# A nanobody against a Streptomyces helix-turn-helix protein

An arginine, able to offer a charge, hydrogen bonds and a long flank to pack against, stands out in this site on a helix-turn-helix domain-containing protein from Streptomyces. Nothing here has been measured: both the structures and the effects on binding are computed predictions.

Target: MSTRTYRLEDPGLLRRLMQRTGDGRAVSIRGLAEATGVHHSTIGHLLTGQQETASEDLAQAIADRVGVDLAILWIQDGRTARSLRRLVMTA

Starting nanobody: QVQLQESGGGLVQAGESLRLSCAASGGTSSVNGMGWFRQAPGKEREFVASIILSGGSTYAMDFVKGRFTISRDNSKNTLYLQMNSLKPEDTAVYYCAASLDDEPPTESWYYLYWGQGTQVTVSS

Computed backbone of the complex, before any changes:
Amino acid sequence: MSTRTYRLEDPGLLRRLMQRTGDGRAVSIRGLAEATGVHHSTIGHLLTGQQETASEDLAQAIADRVGVDLAILWIQDGRTARSLRRLVMTA
Amino acid sequence: QVQLQESGGGLVQAGESLRLSCAASGGTSSVNGMGWFRQAPGKEREFVASIILSGGSTYAMDFVKGRFTISRDNSKNTLYLQMNSLKPEDTAVYYCAASLDDEPPTESWYYLYWGQGTQVTVSS
Repeated sequence: MSTRTYRLEDPGLLRRLMQRTGDGRAVSIRGLAEATGVHHSTIGHLLTGQQETASEDLAQAIADRVGVDLAILWIQDGRTARSLRRLVMTA
Repeated sequence: QVQLQESGGGLVQAGESLRLSCAASGGTSSVNGMGWFRQAPGKEREFVASIILSGGSTYAMDFVKGRFTISRDNSKNTLYLQMNSLKPEDTAVYYCAASLDDEPPTESWYYLYWGQGTQVTVSS
């Protein structure tokens, strides 16, 4: 049984959503790590782009904590994952 | 939302001093740590110094210890970096950063909020 992986195309969007989640409050790096069950360095590496992908469970947990649908932040790895990537990185 | 604005950068001669300021505004009650980072051309951004706001504890990297002092003015929500005995290798863009986490973080990814940066150029 394979676990799907998801790519975070825009770490900057994750940062902005952490600054203002769906309920309007910020969430710290350690707060997001605690809510998602990972070490805070994992959240940090996603934010720097040093880590580009996450498991489906982690990607969903991050999306849930910041209050957006999965597809707002994540593109399923290995599929048609090219749509907005270049524009976001150059803006 | 937290906003940070640096000032005080400029061109100085080696051995001179500068004081950088960082004015914080917007939602600052949740900020638990602040710090200074710098980035020289072609280099990665590097940690310089930080302060924990609740107790005033500070930390600075060895390469600036004794030369740079971080401090803040609680009444004005302003962070300072006093830079003495400047050297050409201190030339960089200096960034103010703020964190919601209260441990003394040296990694840039702990800091959610960043200023635009202020240029410091030290000529020999």

Numbering runs sequentially along each chain, without an antibody scheme. Mutations are always in the binder. Residues from 100 upward belong to its CDR3, which makes most of the contacts, and lower numbers are the target's unless noted. Each design is compared with the parent, the best design so far.

## The Met18 patch and its neighbours

Introduced into the binder, L112F leaves predicted affinity about the same. Leu112 packs against Met18 and Ile29, and the larger ring also reaches Arg15 and Leu47. However, the backbone hydrogen bond to Gln19 goes, as do Arg30's salt bridge with Glu103 and hydrogen bond with Tyr110. Gains and losses may cancel, and the parent is unchanged.

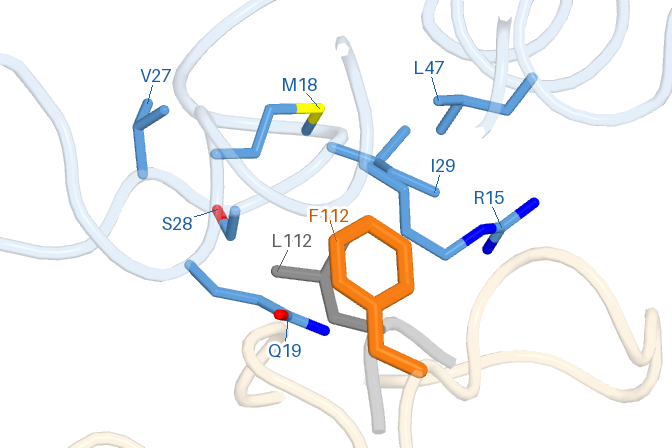
L112F near Arg15, Met18, Ile29 and Leu47, with the old side chain gray, the new one orange and target residues blue. The close-ups each come from a single predicted structure, whose polar contacts are dashed; only those that persist from model to model count as bonds in the text.

Relative to the parent, D101W + Y111R + L112V makes a far poorer predicted binder, with no reliable pose. In the parent, Asp101 hydrogen-bonds to Ser28 and the backbone of Ile29 and Arg30, which tryptophan is ill suited to copy. Arg111 also brings positive charge near Arg15, and valine shortens the reach of position 112. Any of these could contribute.

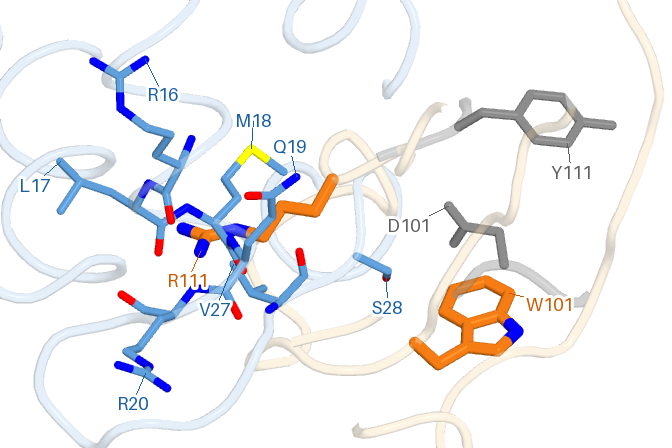
D101W and Y111R overlaid on the parent's pose, near Met18, Gln19 and Ser28.

The predicted effect of Y110F + L112F + Y113F on binding is favorable. Phe110 gives up tyrosine's hydrogen bonds to Arg30 and His40 and packs against both, plus Ile29. Phe112 covers the Met18 patch, Phe113 stays on Gln19, and Leu100 gains Met18 and Gln19. Since L112F alone is neutral, the gain seems to need at least one of the hydroxyl removals. This design becomes the parent.

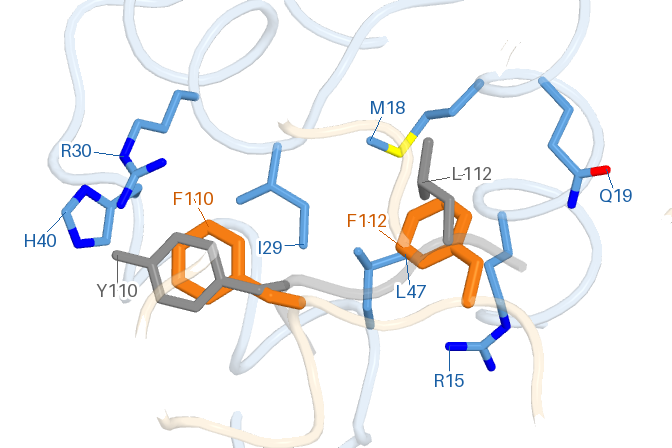
L112F and Y110F among Met18, Ile29, Arg30, His40 and Leu47.

## Around Arg30 and Ile29

E103G gives a sharply reduced predicted affinity, and the complex cannot be modelled with confidence. In the parent, Glu103 hydrogen-bonds to Arg30 through its backbone, which glycine retains, so the contacts do not explain the loss. Added loop flexibility or the missing negative charge might.

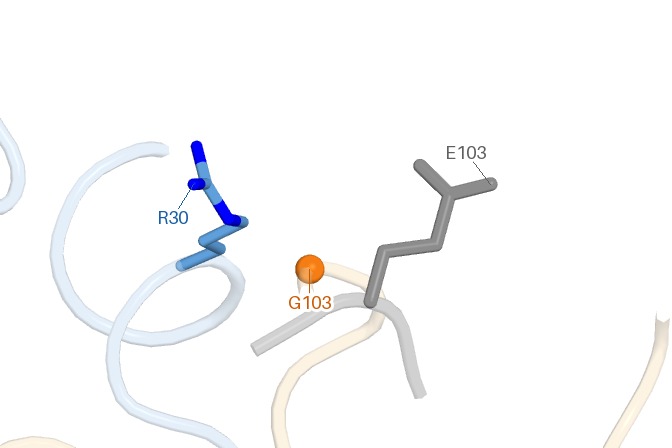
E103G beside Arg30.

With D101E + E103D + F112L, the nanobody is expected to bind far more weakly. The longer Glu101 forms a salt bridge with Arg30 but loses Ser28, while Asp103 only grazes Arg30. Leu112 lets go of Met18 and Leu47. The new charge pair apparently cannot offset these losses.

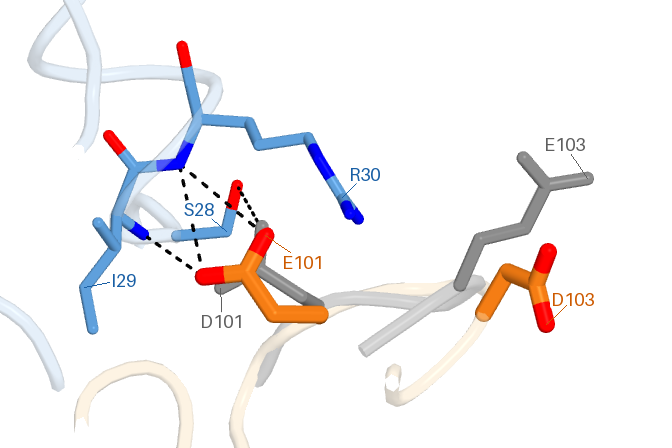
D101E and E103D near Ser28, Ile29 and Arg30.

The modelled effect of P105S + W109L + F112D is strongly unfavorable, and no dependable pose emerges. Pro105 makes little contact, but Trp109 spans Ile29, His40, Ser41, Gly44 and Thr48, a broad surface for leucine to cover. Asp112 would put a charge against a largely nonpolar patch, a likely cost.

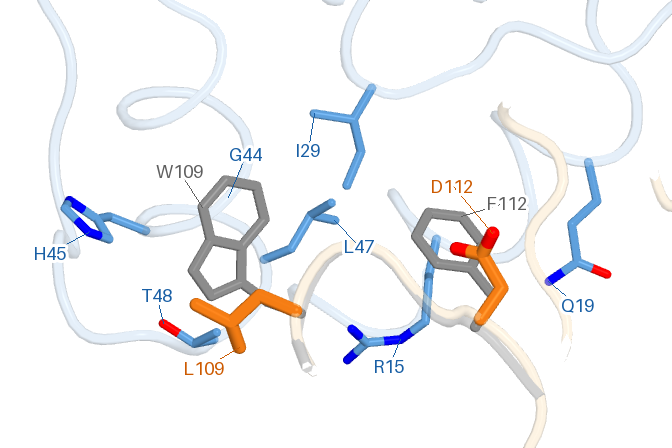
W109L and F112D overlaid on the parent's pose, near Ile29, Gly44, Leu47 and Thr48.

Introducing E103Q + F112L greatly lowers predicted affinity. Gln103 loses the backbone hydrogen bond to Arg30, and Leu112 falls short of Leu47. Asp101 and Trp109 also slip off Ile29, suggesting a wider loosening that cannot be assigned to either mutation alone.

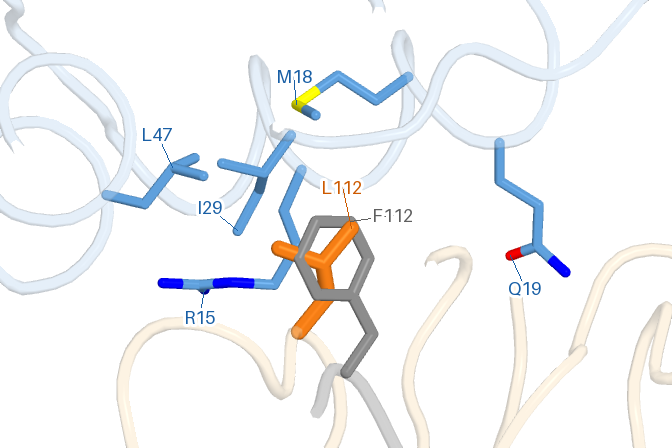
F112L near Arg15, Met18, Ile29 and Leu47.

## The His40 helix and the adjoining loop

Relative to the parent, W109Y makes a better predicted binder. Tyrosine gives up tryptophan's packing on Ile29 and Thr48, keeps Ser41 and Gly44, adds His45 and hydrogen-bonds to His40. A flat ring with a polar tip seems to suit this helix, where glycine leaves room for close approach. The mutation is carried forward.

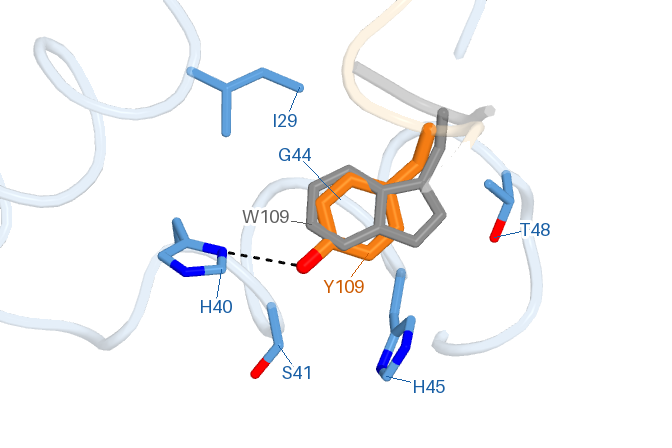
W109Y beside His40, Ser41, Gly44 and His45.

For N32K + Y109F + F112D, the computed effect is very unfavorable, with no trustworthy pose. The binder's Asn32, in CDR1, has no consistent target contact to lose. Phe109 lacks the hydroxyl that could bond to His40, and Asp112 again replaces a well-packed ring with a charge.

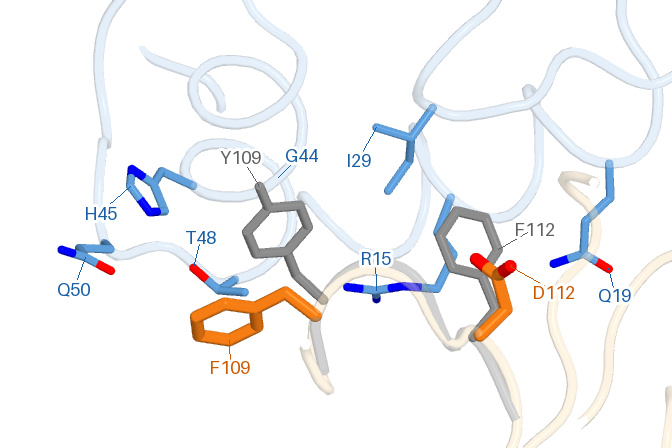
Y109F and F112D overlaid on the parent's pose, near Arg15, Ile29, Gly44 and His45.

P105S + S108E improves predicted affinity and yields the next parent. Ser105, like the proline, only brushes Arg30, and position 108 makes no lasting contact before or after. Direct contacts therefore offer no explanation. A shift in loop shape, or extra negative charge near an arginine-rich target, is possible.

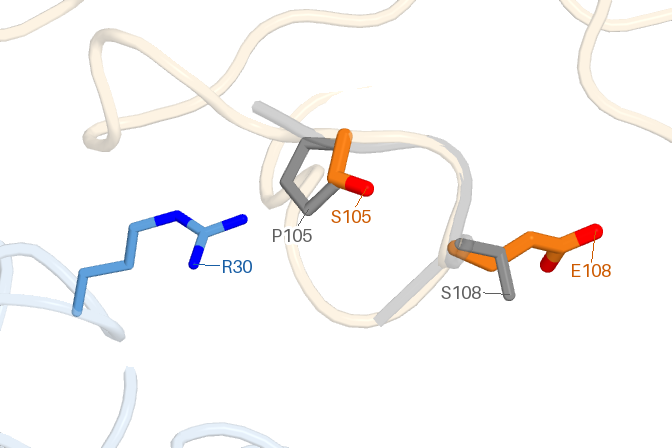
P105S and S108E, with Arg30 of the target.

L100V + S105I + Y109V makes a much poorer predicted binder that finds no convincing pose. Valine has less reach than Leu100, which touches Met18, Gln19 and Ser28, and offers neither the ring nor the hydroxyl of Tyr109. All three new residues branch near the backbone, which may also constrain the loop.

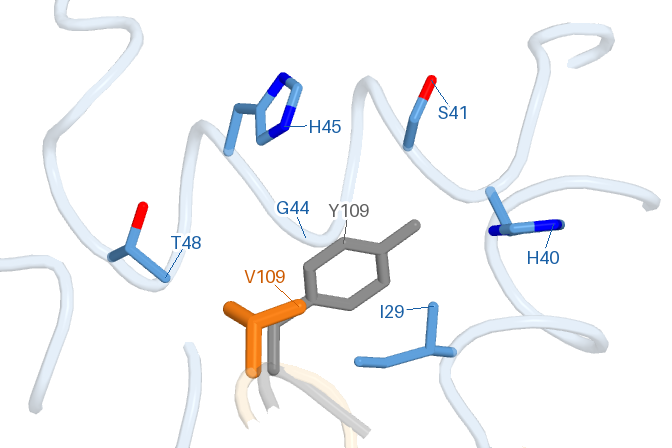
Y109V overlaid on the parent's pose, near His40, Ser41, Gly44 and His45.

The predicted effect of Y109W + F113P is a large loss of binding. Trp109 regains its earlier packing but forfeits the hydrogen bond to His40. Pro113 scarcely meets Gln19, and neighbouring Phe112 loses Met18, Ile29 and Leu47. Tryptophan coexists with those contacts in an earlier parent, so distortion by proline is a plausible cause.

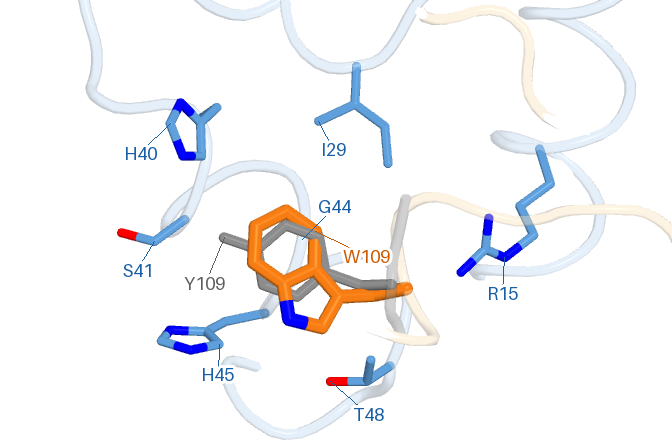
Y109W near Arg15, Ile29, His40 and Gly44.

E103D + Y109F + F113Y lowers predicted affinity, though less severely. Asp103 keeps the backbone bond to Arg30, and Tyr113 still rests on Gln19. Phe109 loses His40, Ser41 and His45, packing only on Ile29 and Gly44, while Leu100 leaves Met18. This fits a role for the Tyr109 hydroxyl without isolating it.

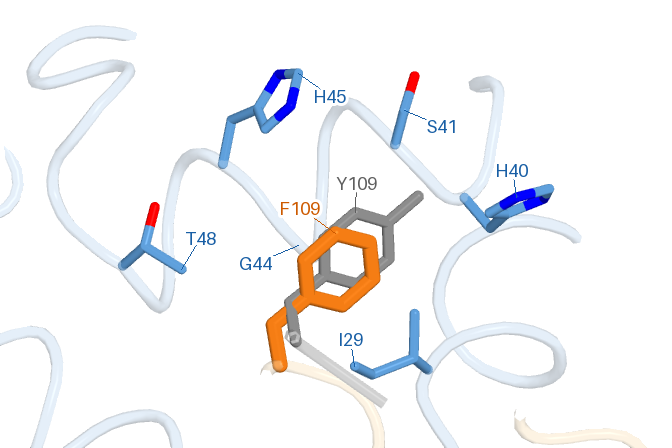
Y109F beside Ile29, His40, Gly44 and His45.

## Across the Ile29 surface

Against the parent, D101W + S105E + F112W is modelled as a far weaker binder. Trp101 packs on Val27 and Ser28 but makes none of aspartate's hydrogen bonds, and Trp112 misses Leu47. Glu105 and Glu103 both form salt bridges with Arg30, which again seem a poor exchange for close fit.

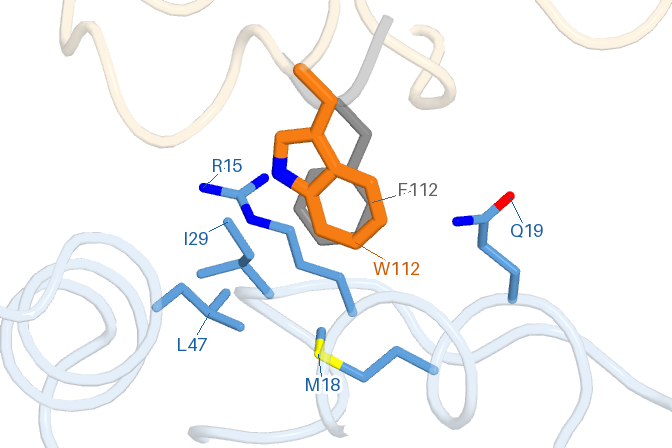
F112W near Arg15, Met18, Ile29 and Leu47.

The computed effect of S30T + Y109L + F112M is strongly unfavorable. The binder's Thr30, in CDR1, adds a hydrogen bond to Gln19. Leu109 keeps tyrosine's packing partners but not its bond to His40, Met112 misses Leu47, and Asp101 detaches from Ile29. The CDR3 losses probably outweigh the added contacts.

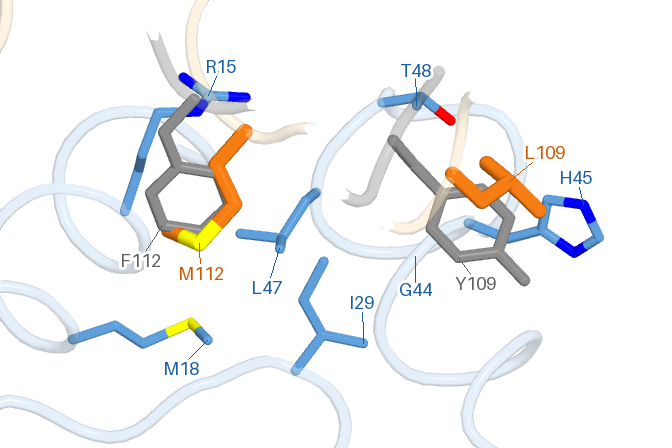
Y109L and F112M near Met18, Ile29, Gly44, His45 and Leu47.

D101N + S105N + F110N sharply reduces predicted affinity and leaves the pose uncertain. Asn101 keeps aspartate's size but lacks its charge, probably making it a weaker partner for backbone NH groups. Asn110 removes the ring that lies against Ile29, Arg30 and His40, while position 105 has little contact to lose.

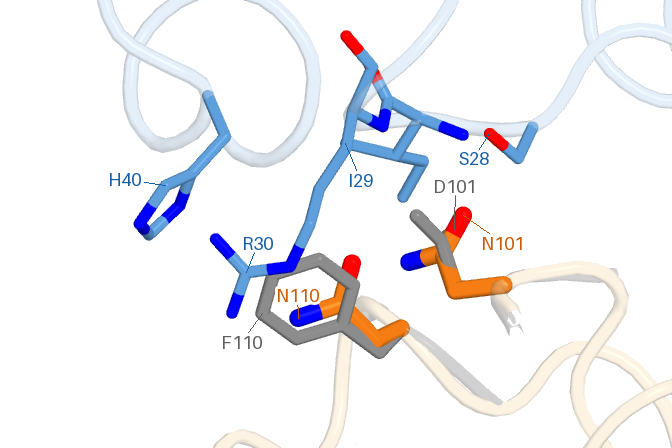
D101N and F110N overlaid on the parent's pose, near Ser28, Ile29, Arg30 and His40.

## What the target asks of a binder

The best design carries P105S + S108E + W109Y + Y110F + L112F + Y113F. It is predicted to bind far better than the start, with a confidently modelled interface.

Final nanobody: QVQLQESGGGLVQAGESLRLSCAASGGTSSVNGMGWFRQAPGKEREFVASIILSGGSTYAMDFVKGRFTISRDNSKNTLYLQMNSLKPEDTAVYYCAASLDDEPSTEEYFYFFWGQGTQVTVSS

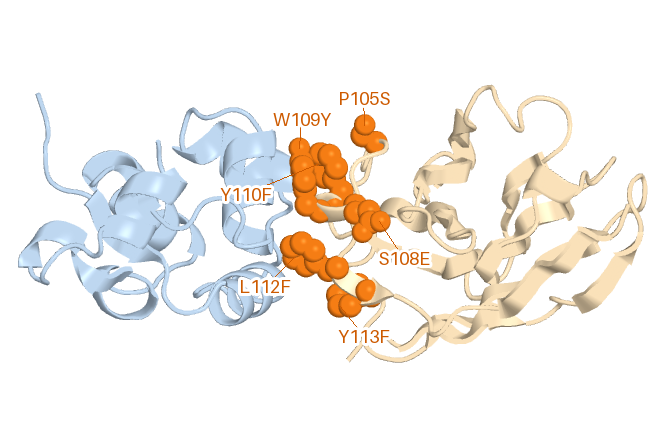
The final complex, with the target pale blue, the binder pale orange and mutated side chains as orange spheres.

The predictions favor a short acidic side chain, Asp101, against Ser28 and the backbone of Ile29 and Arg30, with Glu103 kept alongside. They favor Tyr109 on the His40 helix, and nonpolar rings nearby: Phe110 across Ile29, Arg30 and His40, Phe112 reaching Met18 and Leu47, and Phe113 on Gln19. Leu100 completes the packing, while Ser105 and Glu108 help as a pair without clear contacts.

The predictions argue against glycine at 103 and, less certainly because these mutations come in combination, against bulk at 101, aliphatic residues at 109, charge at 112 and proline at 113. Extra salt bridges to Arg30 are not worth pursuing at the expense of the surrounding hydrogen bonds and packing.